# Antibody Fv design against a bacterial four-helix bundle protein

The target is a bacterial four-helix bundle protein, or possibly one domain of it. The site covers the end of one helix, a short loop, the start of the next helix and part of a second loop.

Target sequence: MRVWSGGVALAEAVYAATRTFPEDERFGLTSQLRRAAVSIPSNIAEGWGRGSRADYRRFVIVARGSLYEVETQLLLSHRFGFLAQEAYADLRNQTQALSRQLQAMVRSLSASPQSP

Starting Fv: VH: EVKLVESGGGLGQPGGSLRLSCATSGFTIGNYWMNWARQPPGKALEWLGFIGKISVGSTTEYSASVKGRFTISRDNSQGILYLQMNTLRAEDSATYYCARSRNGLLIYWGQGTSVTVSS VL: DVLMTQTPLSLPVSLGDQASISCRFSQSLLGEGGKNPVEWYLQKSGQSPKLLIYKTSNRFSGVPDRFSGSGSGTDFTLKISRVEAEDLGVYYCFQAVQLPYTFGGGTKLEIK

Backbone model:
């Protein structure tokens, strides 16, 4: 399951990157980024455990929303100087790859399950 | 073991060109951000530019002092980083270092290679 | 470009002294509320630089605890609580948040 594994990898990368954020951010961007990043694989896993394509699709859409939140918070973290240029570039590349996967998954789950 | 070794330094002419090499071992060069820096004799370090990982499109950036004159490239199969130095000037005289970075931190450095541009 | 000014340019000390090296940024903002985290490098005579401190106050692996970094806004400081002979050399502050990356002018720590 590539998208779930990508979500886990992103969450791990976010934890590593935020480990050296300023202590002032403990309940600010550090907390918000980590929560949003963990939400991505969590929602994918929950949707996978549901009994219908419609439920699965719904949870995948929620995961995609959490990814947009992570993208915004990474940009802010970089603009505030908490992330160096290389770290931001690497994380942004990860989020963009995961975004493409989630969008493809939403499309697949929206398609008819039967095709002649 | 991570190892970086610069070579190709020497005497250059104003307006001429030189190509520096950075031979790497102990890692796959395309998986890392690679940098060039220089230090004129008795003066401060100056960052010159980087080339990014393959995964981020091998993007390059340069300091204003060398942009348009110097080009960073690499040979991923041989593990060699290059600095092509065109339109040389006397102020390009320096020891040139390559460095592997992580999160903008220049952790592994070569020993440097000396370039002298006669005026 | 971000200009980083180090003071002093030369810092003569006796072994065992405390040393303090300053780095000041020309511009403070990377946006509203932005910070300019600083790295510190030591270059010993005839050697390439090595990382001491990253993100203003974090010691790199293997760096003795007599080294400490602090600062905020545009003003940053590296302190050495008790200078040892192996600490002699040129110290550089560095930033890798805004392109191009920039070094300070250097501070030479030497025996008086």
């Amino acid at each position: 399951m590539r998208v779930w594994s990508g979500g886990v990898a992103l969450a791990e990368a976010v934890y590593a990157a935020t480990r050296t954020f300023p202590e002032d951010e403990r309940f600010g961007l550090t907390s918000q980024l980590r929560r949003a990043a963990v939400s991505i694989p969590s929602n994918i896993a929950e949707g996978w455990g549901r009994g219908s394509r419609a439920d699965y699709r719904r949870f995948v859409i929620v995961a995609r929303g959490s990814l947009y939140e992570v993208e915004t918070q990474l940009l802010l973290s970089h603009r505030f100087g908490f992330l160096a240029q290389e770290a931001y570039a690497d994380l942004r590349n990860q989020t963009q790859a995961l975004s493409r996967q989630l969008q493809a998954m939403v499309r697949s789950l929206s398609a008819s399950p039967q095709s002649p | 073991e991570v190892k970086l070794v610069e070579s190709g330094g020497g005497l250059g002419q104003p307006g001429g060109s030189l190509r520096l090499s950075c031979a790497t071992s102990g890692f796959t060069i395309g998986n890392y951000w690679m940098n060039w820096a220089r230090q004129p004799p008795g003066k401060a370090l100056e960052w010159l530019g980087f080339i990014g990982k393959i995964s981020v499109g091998s993007t390059t950036e340069y300091s204003a002092s060398v942009k348009g004159r110097f080009t960073i490239s690499r040979d991923n199969s041989q593990g060699i980083l290059y600095l092509q130095m065109n339109t040389l000037r006397a102020e390009d005289s320096a020891t040139y270092y390559c460095a592997r970075s992580r999160n903008g931190l220049l952790i592994y450095w070569g020993q440097g290679t000396s370039v002298t541009v006669s005026s | 470009d971000v200009l980083m000014t180090q003071t002093p340019l030369s810092l003569p000390v006796s072994l065992g002294d405390q040393a303090s090296i300053s780095c000041r940024f020309s511009q403070s903002l990377l946006g509203e509320g932005g910070k300019n985290p600083v790295e510190w490098y030591l270059q010993k005579s005839g050697q390439s630089p090595k990382l001491l401190i990253y993100k203003t106050s974090n010691r790199f692996s293997g760096v003795p605890d007599r080294f400490s970094g602090s600062g905020s806004g545009t003003d940053f400081t590296l302190k050495i609580s008790r200078v040892e002979a192996e600490d002699l050399g040129v110290y550089y502050c560095f930033q890798a948040v805004q392109l191009p990356y920039t070094f300070g002018g250097g501070t030479k720590l030497e025996i008086k």

On the target, H78–F80, Q85–A87, A89, D90 and N93 are helical, while T20 and G81–A84 lie in loops. Binder residues are labelled heavy or light, with sequential numbering along each chain. Nothing was made or tested, so all structures and binding effects are predictions. The starting Fv was the first working design.

## Trial 1

Light K55R was predicted to bind about as strongly as the working design and was not kept. In CDR-L2, lysine rested against target T20 and hydrogen-bonded to it and to the F82 backbone. Arginine retained only the T20 bond, at no evident cost.

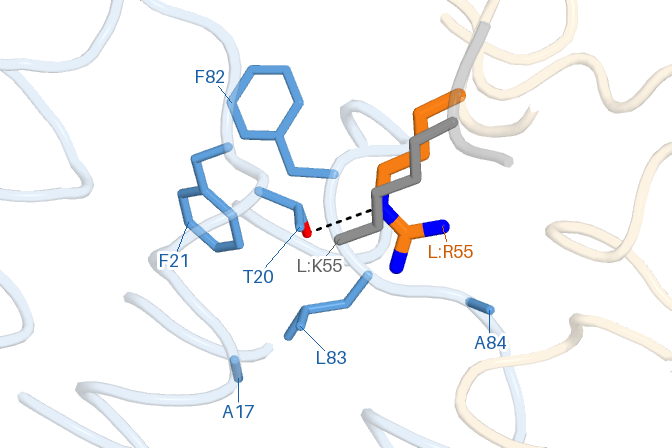
Light K55R near target T20 and F82, with the old side chain gray, the new one orange and target residues blue. Each close-up shows one of several predicted models, with close polar atoms joined by dashes; some don't hold up in repeat predictions, and the text doesn't count them.

## Trial 2

Predicted affinity for light G34V was essentially unaltered, and it was left out. The CDR-L1 glycine grazed target R79 and F80, whereas valine lay against G81. The pose shifted: heavy N103 gained hydrogen bonds to the target while light P37 and K55 lost contacts, perhaps an even trade.

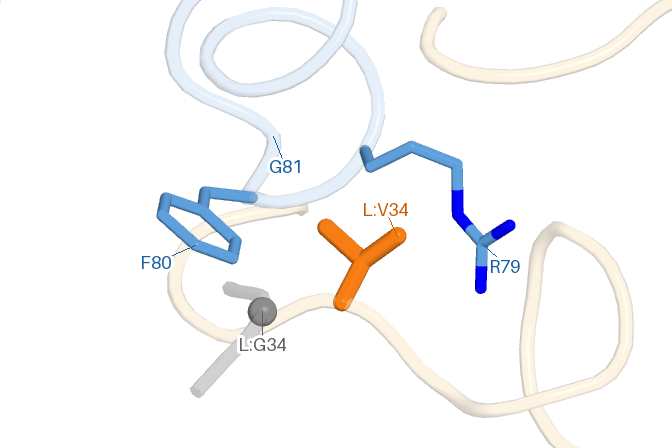
Light G34V beside target R79, F80 and G81.

## Trial 3

According to the model, heavy G104S with light G31P, N58R and Y101W greatly decreased binding, and the set was dropped. The variant could not be placed reliably. Heavy G104 had bonded to target E86 through its backbone, and light Y101 had touched Q85. Larger residues may have crowded that helix, though no single mutation could be blamed.

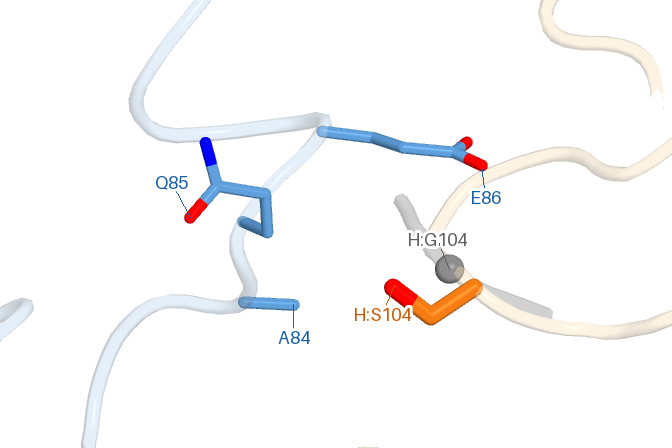
Heavy G104S beside target A84, Q85 and E86.

## Trial 4

Heavy K53R bound more strongly in the prediction and became the working design. Both residues at this CDR-H2 position lay against target D90 and formed a salt bridge with it. The contacts therefore did not explain the gain, although arginine's flat guanidinium group can pair especially well with a carboxylate.

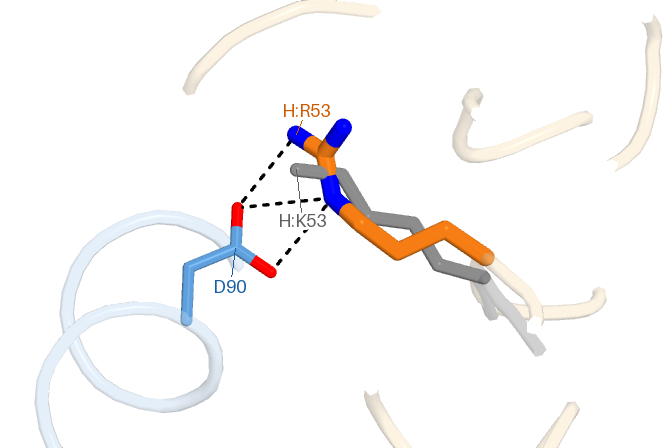
Heavy K53R with target D90.

## Trial 5

Heavy N35R and S55Y with light A96R and L99Y were expected to weaken the complex severely and were discarded. No dependable pose emerged. Heavy N35 had bordered target E86, the heavy S55 backbone had bonded to N93, and light A96 and L99 had met Q85. Every replacement was bulkier, suggesting an overfilled interface.

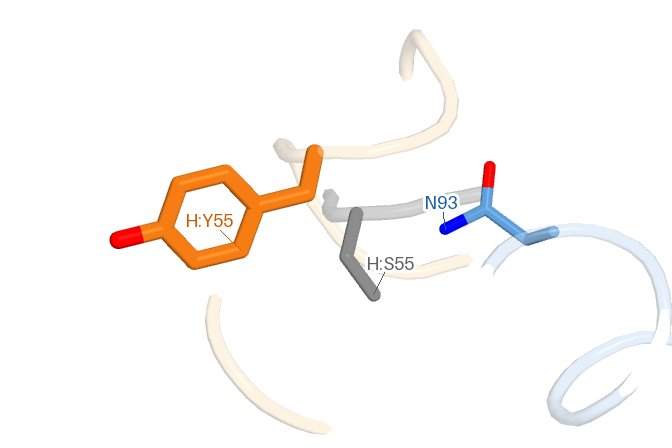
Heavy S55Y near target N93, laid onto the earlier design's pose.

## Trial 6

The light G33N and G34V variant was predicted to bind about as well as the working design and was not adopted. Position 33 had no steady target contact either way. Valine made fuller contact with target F80 than glycine had, but light L30 lost G81, possibly cancelling any benefit.

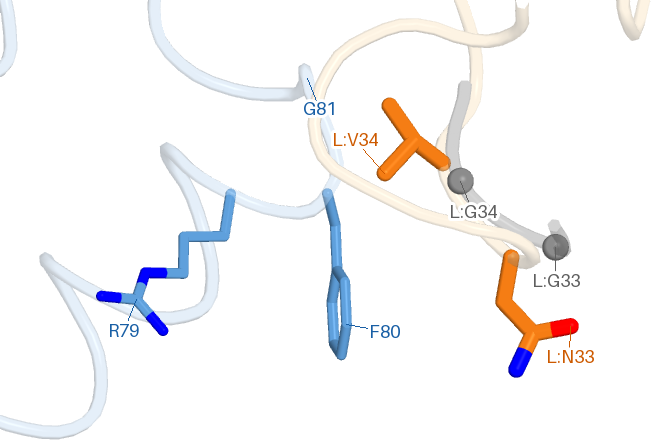
Light G33N and G34V near target R79, F80 and G81.

## Trial 7

Computed affinity for heavy S101N and G104L with light Y54R and L99E was badly compromised, so none was kept. The binding position became uncertain. Heavy S101 and G104, both small CDR-H3 residues, had hydrogen-bonded to target E86. Enlarging them may have blocked its approach, while light L99E put an acid beside Q85, close to the already negative E86.

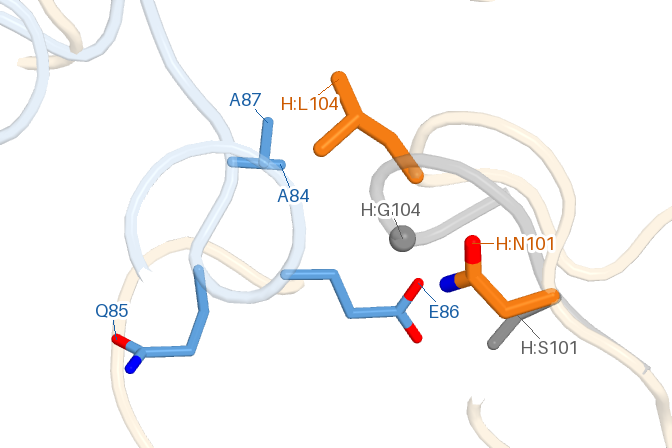
Heavy G104L and S101N near target Q85 and E86, laid onto the earlier design's pose.

## Trial 8

In the model, light G34V alone, now alongside heavy R53, decreased binding and was rejected. Glycine had brushed target F80; valine leaned on R79. Light L30 traded F80 and G81 for H78, and light P37 lost G81. Valine's effect, neutral earlier, appeared to depend on how the rest of CDR-L1 settled.

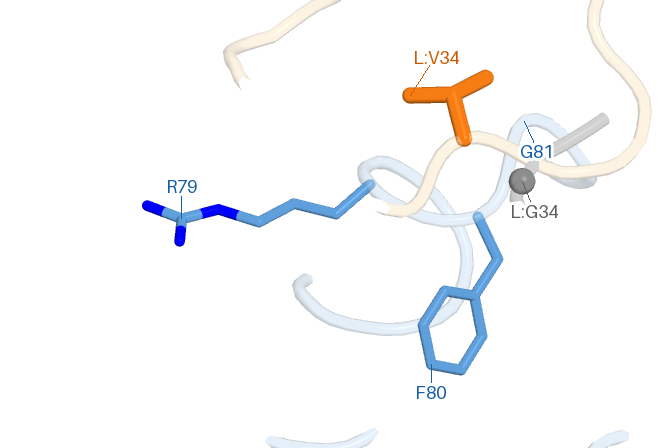
Light G34V beside target R79, F80 and G81.

## Trial 9

Heavy S101V with R102I gave far weaker predicted binding and was set aside. The model found no convincing placement. Heavy S101 had hydrogen-bonded to target E86, which heavy R102 only skimmed. Two hydrophobic side chains probably left that carboxylate short of polar partners.

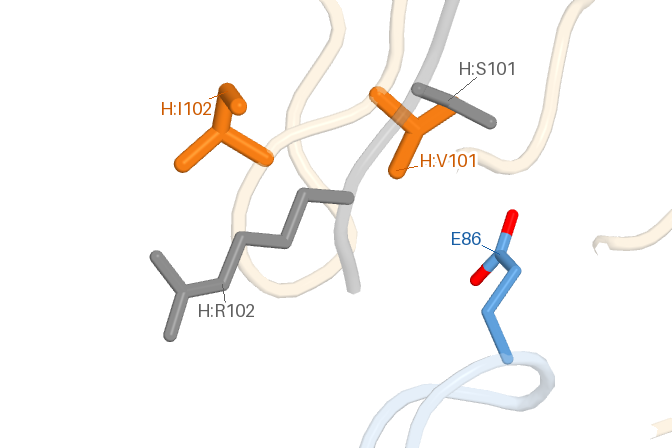
Heavy S101V and R102I near target E86.

## Trial 10

Heavy W33E and R102Y with light L30Y and K35I were expected to weaken the complex greatly and were not retained. The pose was unresolved. Heavy W33 had covered target E86, A89 and D90 and hydrogen-bonded to D90, so glutamate plausibly brought repulsion from both acids. The light mutations also altered residues that had contacted R79–F82.

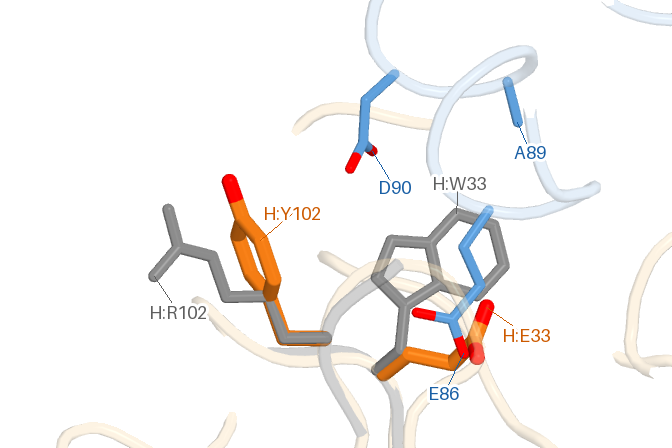
Heavy R102Y and W33E near target E86, A89 and D90, laid onto the earlier design's pose.

## Trial 11

The variant carrying heavy N35R and R102Y with light L30N and P37T was predicted to bind far less strongly and was dropped. Its placement was unreliable. Light L30 had rested on target R79–G81, and light P37 on G81. Polar replacements may have spoiled that fit, or the bulkier heavy residues may have disturbed the surroundings of E86.

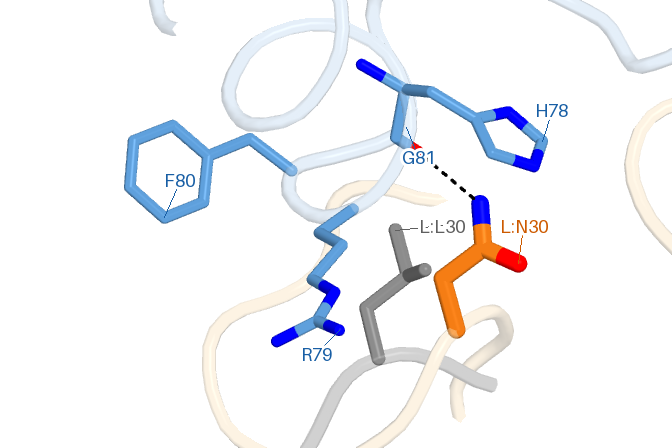
Light L30N beside target H78, R79, F80 and G81.

## Trial 12

Predicted affinity for light K55R, now with heavy R53, was again about unchanged, and the working design stood. Arginine still touched target T20 but lacked lysine's hydrogen bonds to T20 and the F82 backbone, and light L30 lost F80. The contacts did not show why these losses were tolerated.

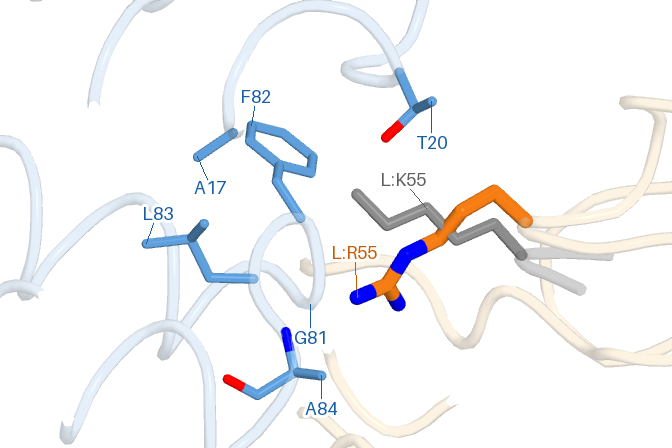
Light K55R near target T20, G81 and F82.

## Trial 13

Modelling indicated that heavy S101D with light L30D sharply decreased binding, and both were discarded. No trustworthy pose was obtained. One aspartate replaced a hydrogen-bond partner of target E86 with a like charge, and the other removed a hydrophobic contact along R79–G81. Either could have been responsible.

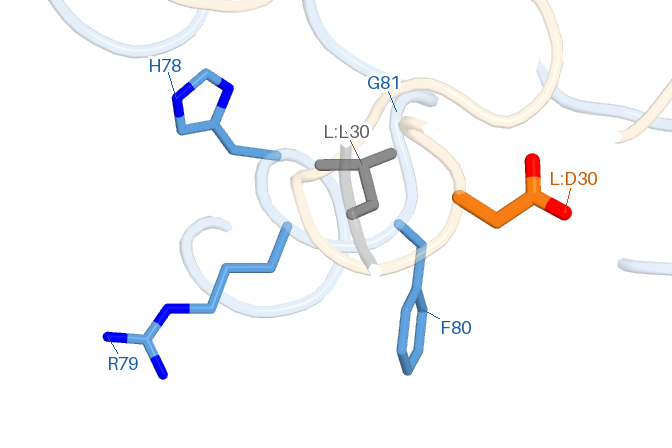
Light L30D near target R79, F80 and G81, laid onto the earlier design's pose.

## Trial 14

Light G33N, G34V, N36I and K55R together bound far more strongly in the prediction, and all four entered the working design. Light N33, V34 and I36 made only glancing contacts within target R79–G81, and light L30 lost F80 and G81. Light R55 lay against T20 and F82, keeping the F82 backbone bond but not the T20 bond.

Only N36I was new, and the others had not helped earlier, but it was never tried alone. The mutations may have reshaped CDR-L1 jointly; the contacts did not account for so large a gain.

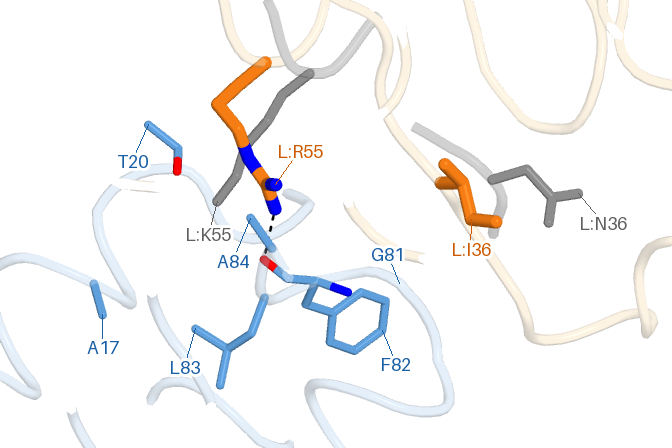
Light K55R and N36I near target T20, G81 and F82.

## Trial 15

Heavy R102K with light N58F was expected to strengthen the complex, and both were carried forward. Heavy 102 stayed basic and in marginal contact with target E86. In CDR-L2, asparagine had only grazed T20, whereas phenylalanine rested against it. A ring covering threonine's methyl group could explain the gain, though neither mutation was isolated.

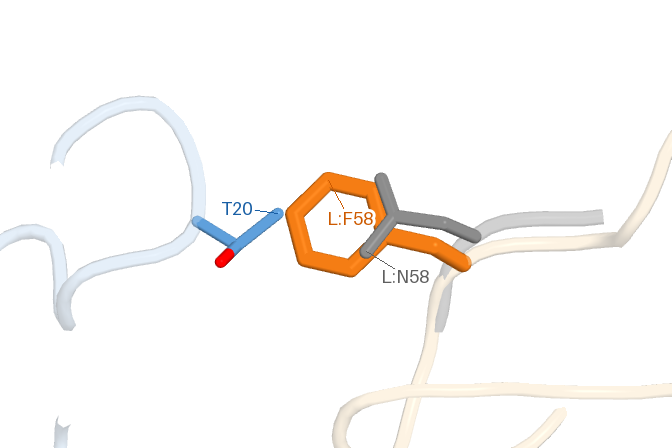
Light N58F beside target T20.

## Trial 16

The variant with heavy W33I and light K35Y, R55S and Y101H was predicted to bind far less strongly and was rejected. Heavy I33 kept target E86 but lost A89 and D90. Light Y35 touched F80 without lysine's backbone bond, light S55 lost the bonds to the G81 and F82 backbone, and light H101 moved from Q85 to E86.

The pose shifted, also separating heavy R53 from close packing with D90 and breaking the heavy S55 bond to N93. New contacts, including one from heavy N103 to T20, apparently did not compensate.

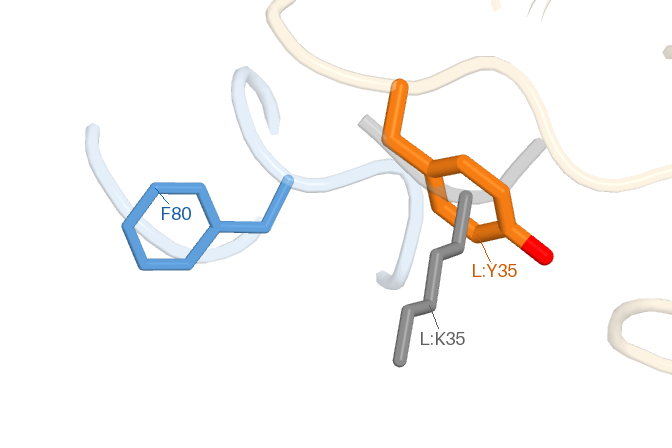
Light K35Y beside target F80.

## Trial 17

Computed affinity for heavy S55N with N103E was about unaltered, and neither was kept. Heavy 55 still bonded to target N93, while heavy 103 still bonded to E86 and touched A87. Both bonds used the binder's backbone, which may explain the tolerance. Light Y101 gained a bond to E86 without clear benefit.

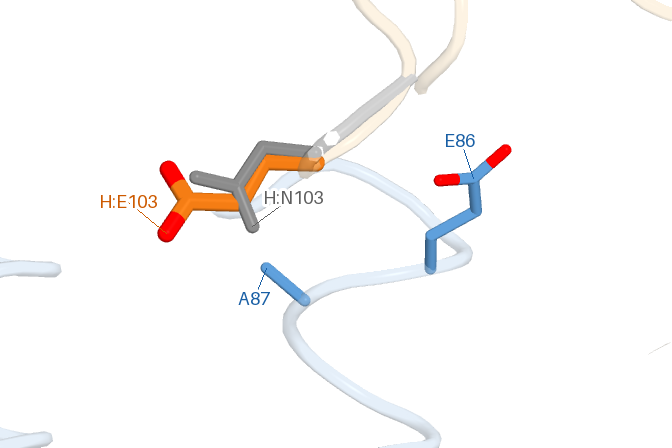
Heavy N103E near target E86 and A87.

## What the target wants

The best design came from trial 15 and was predicted to bind far more strongly than the start. It carried heavy K53R and R102K with light G33N, G34V, N36I, K55R and N58F.

Final Fv: VH: EVKLVESGGGLGQPGGSLRLSCATSGFTIGNYWMNWARQPPGKALEWLGFIGRISVGSTTEYSASVKGRFTISRDNSQGILYLQMNTLRAEDSATYYCARSKNGLLIYWGQGTSVTVSS VL: DVLMTQTPLSLPVSLGDQASISCRFSQSLLGENVKIPVEWYLQKSGQSPKLLIYRTSFRFSGVPDRFSGSGSGTDFTLKISRVEAEDLGVYYCFQAVQLPYTFGGGTKLEIK

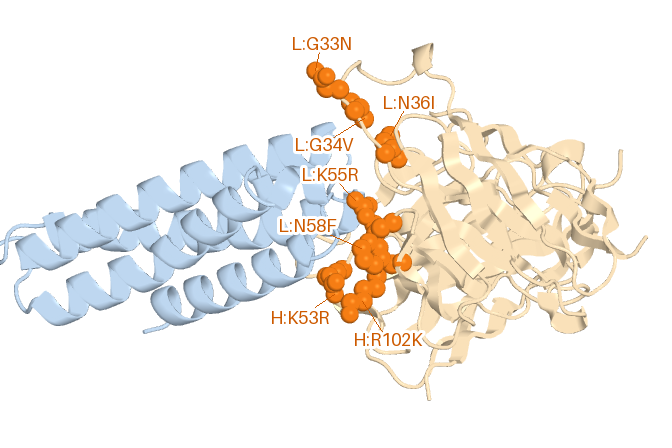
The final complex, with the target pale blue, the binder pale orange and side chains that differ from the start as orange spheres.

At target E86 and D90, the predictions favored tryptophan at heavy 33, arginine at heavy 53, and small serine and glycine at heavy 101 and 104. Target Q85 was held by heavy F50, light L99 and Y101, and the light A96 backbone. Heavy 55 and 103, which bonded through their backbones, tolerated other polar side chains.

Along the target loops, the favored design used the light K35 backbone at F80, a long basic residue at light 55 to reach the G81–F82 backbone, and an aromatic at light 58 against T20. Its CDR-L1 mutations were supported only as a group.

The predictions argued against acidic or aliphatic replacements at heavy 33 and 101, added bulk around Q85 and E86, and replacing light L30, although all of that evidence came from combined mutations.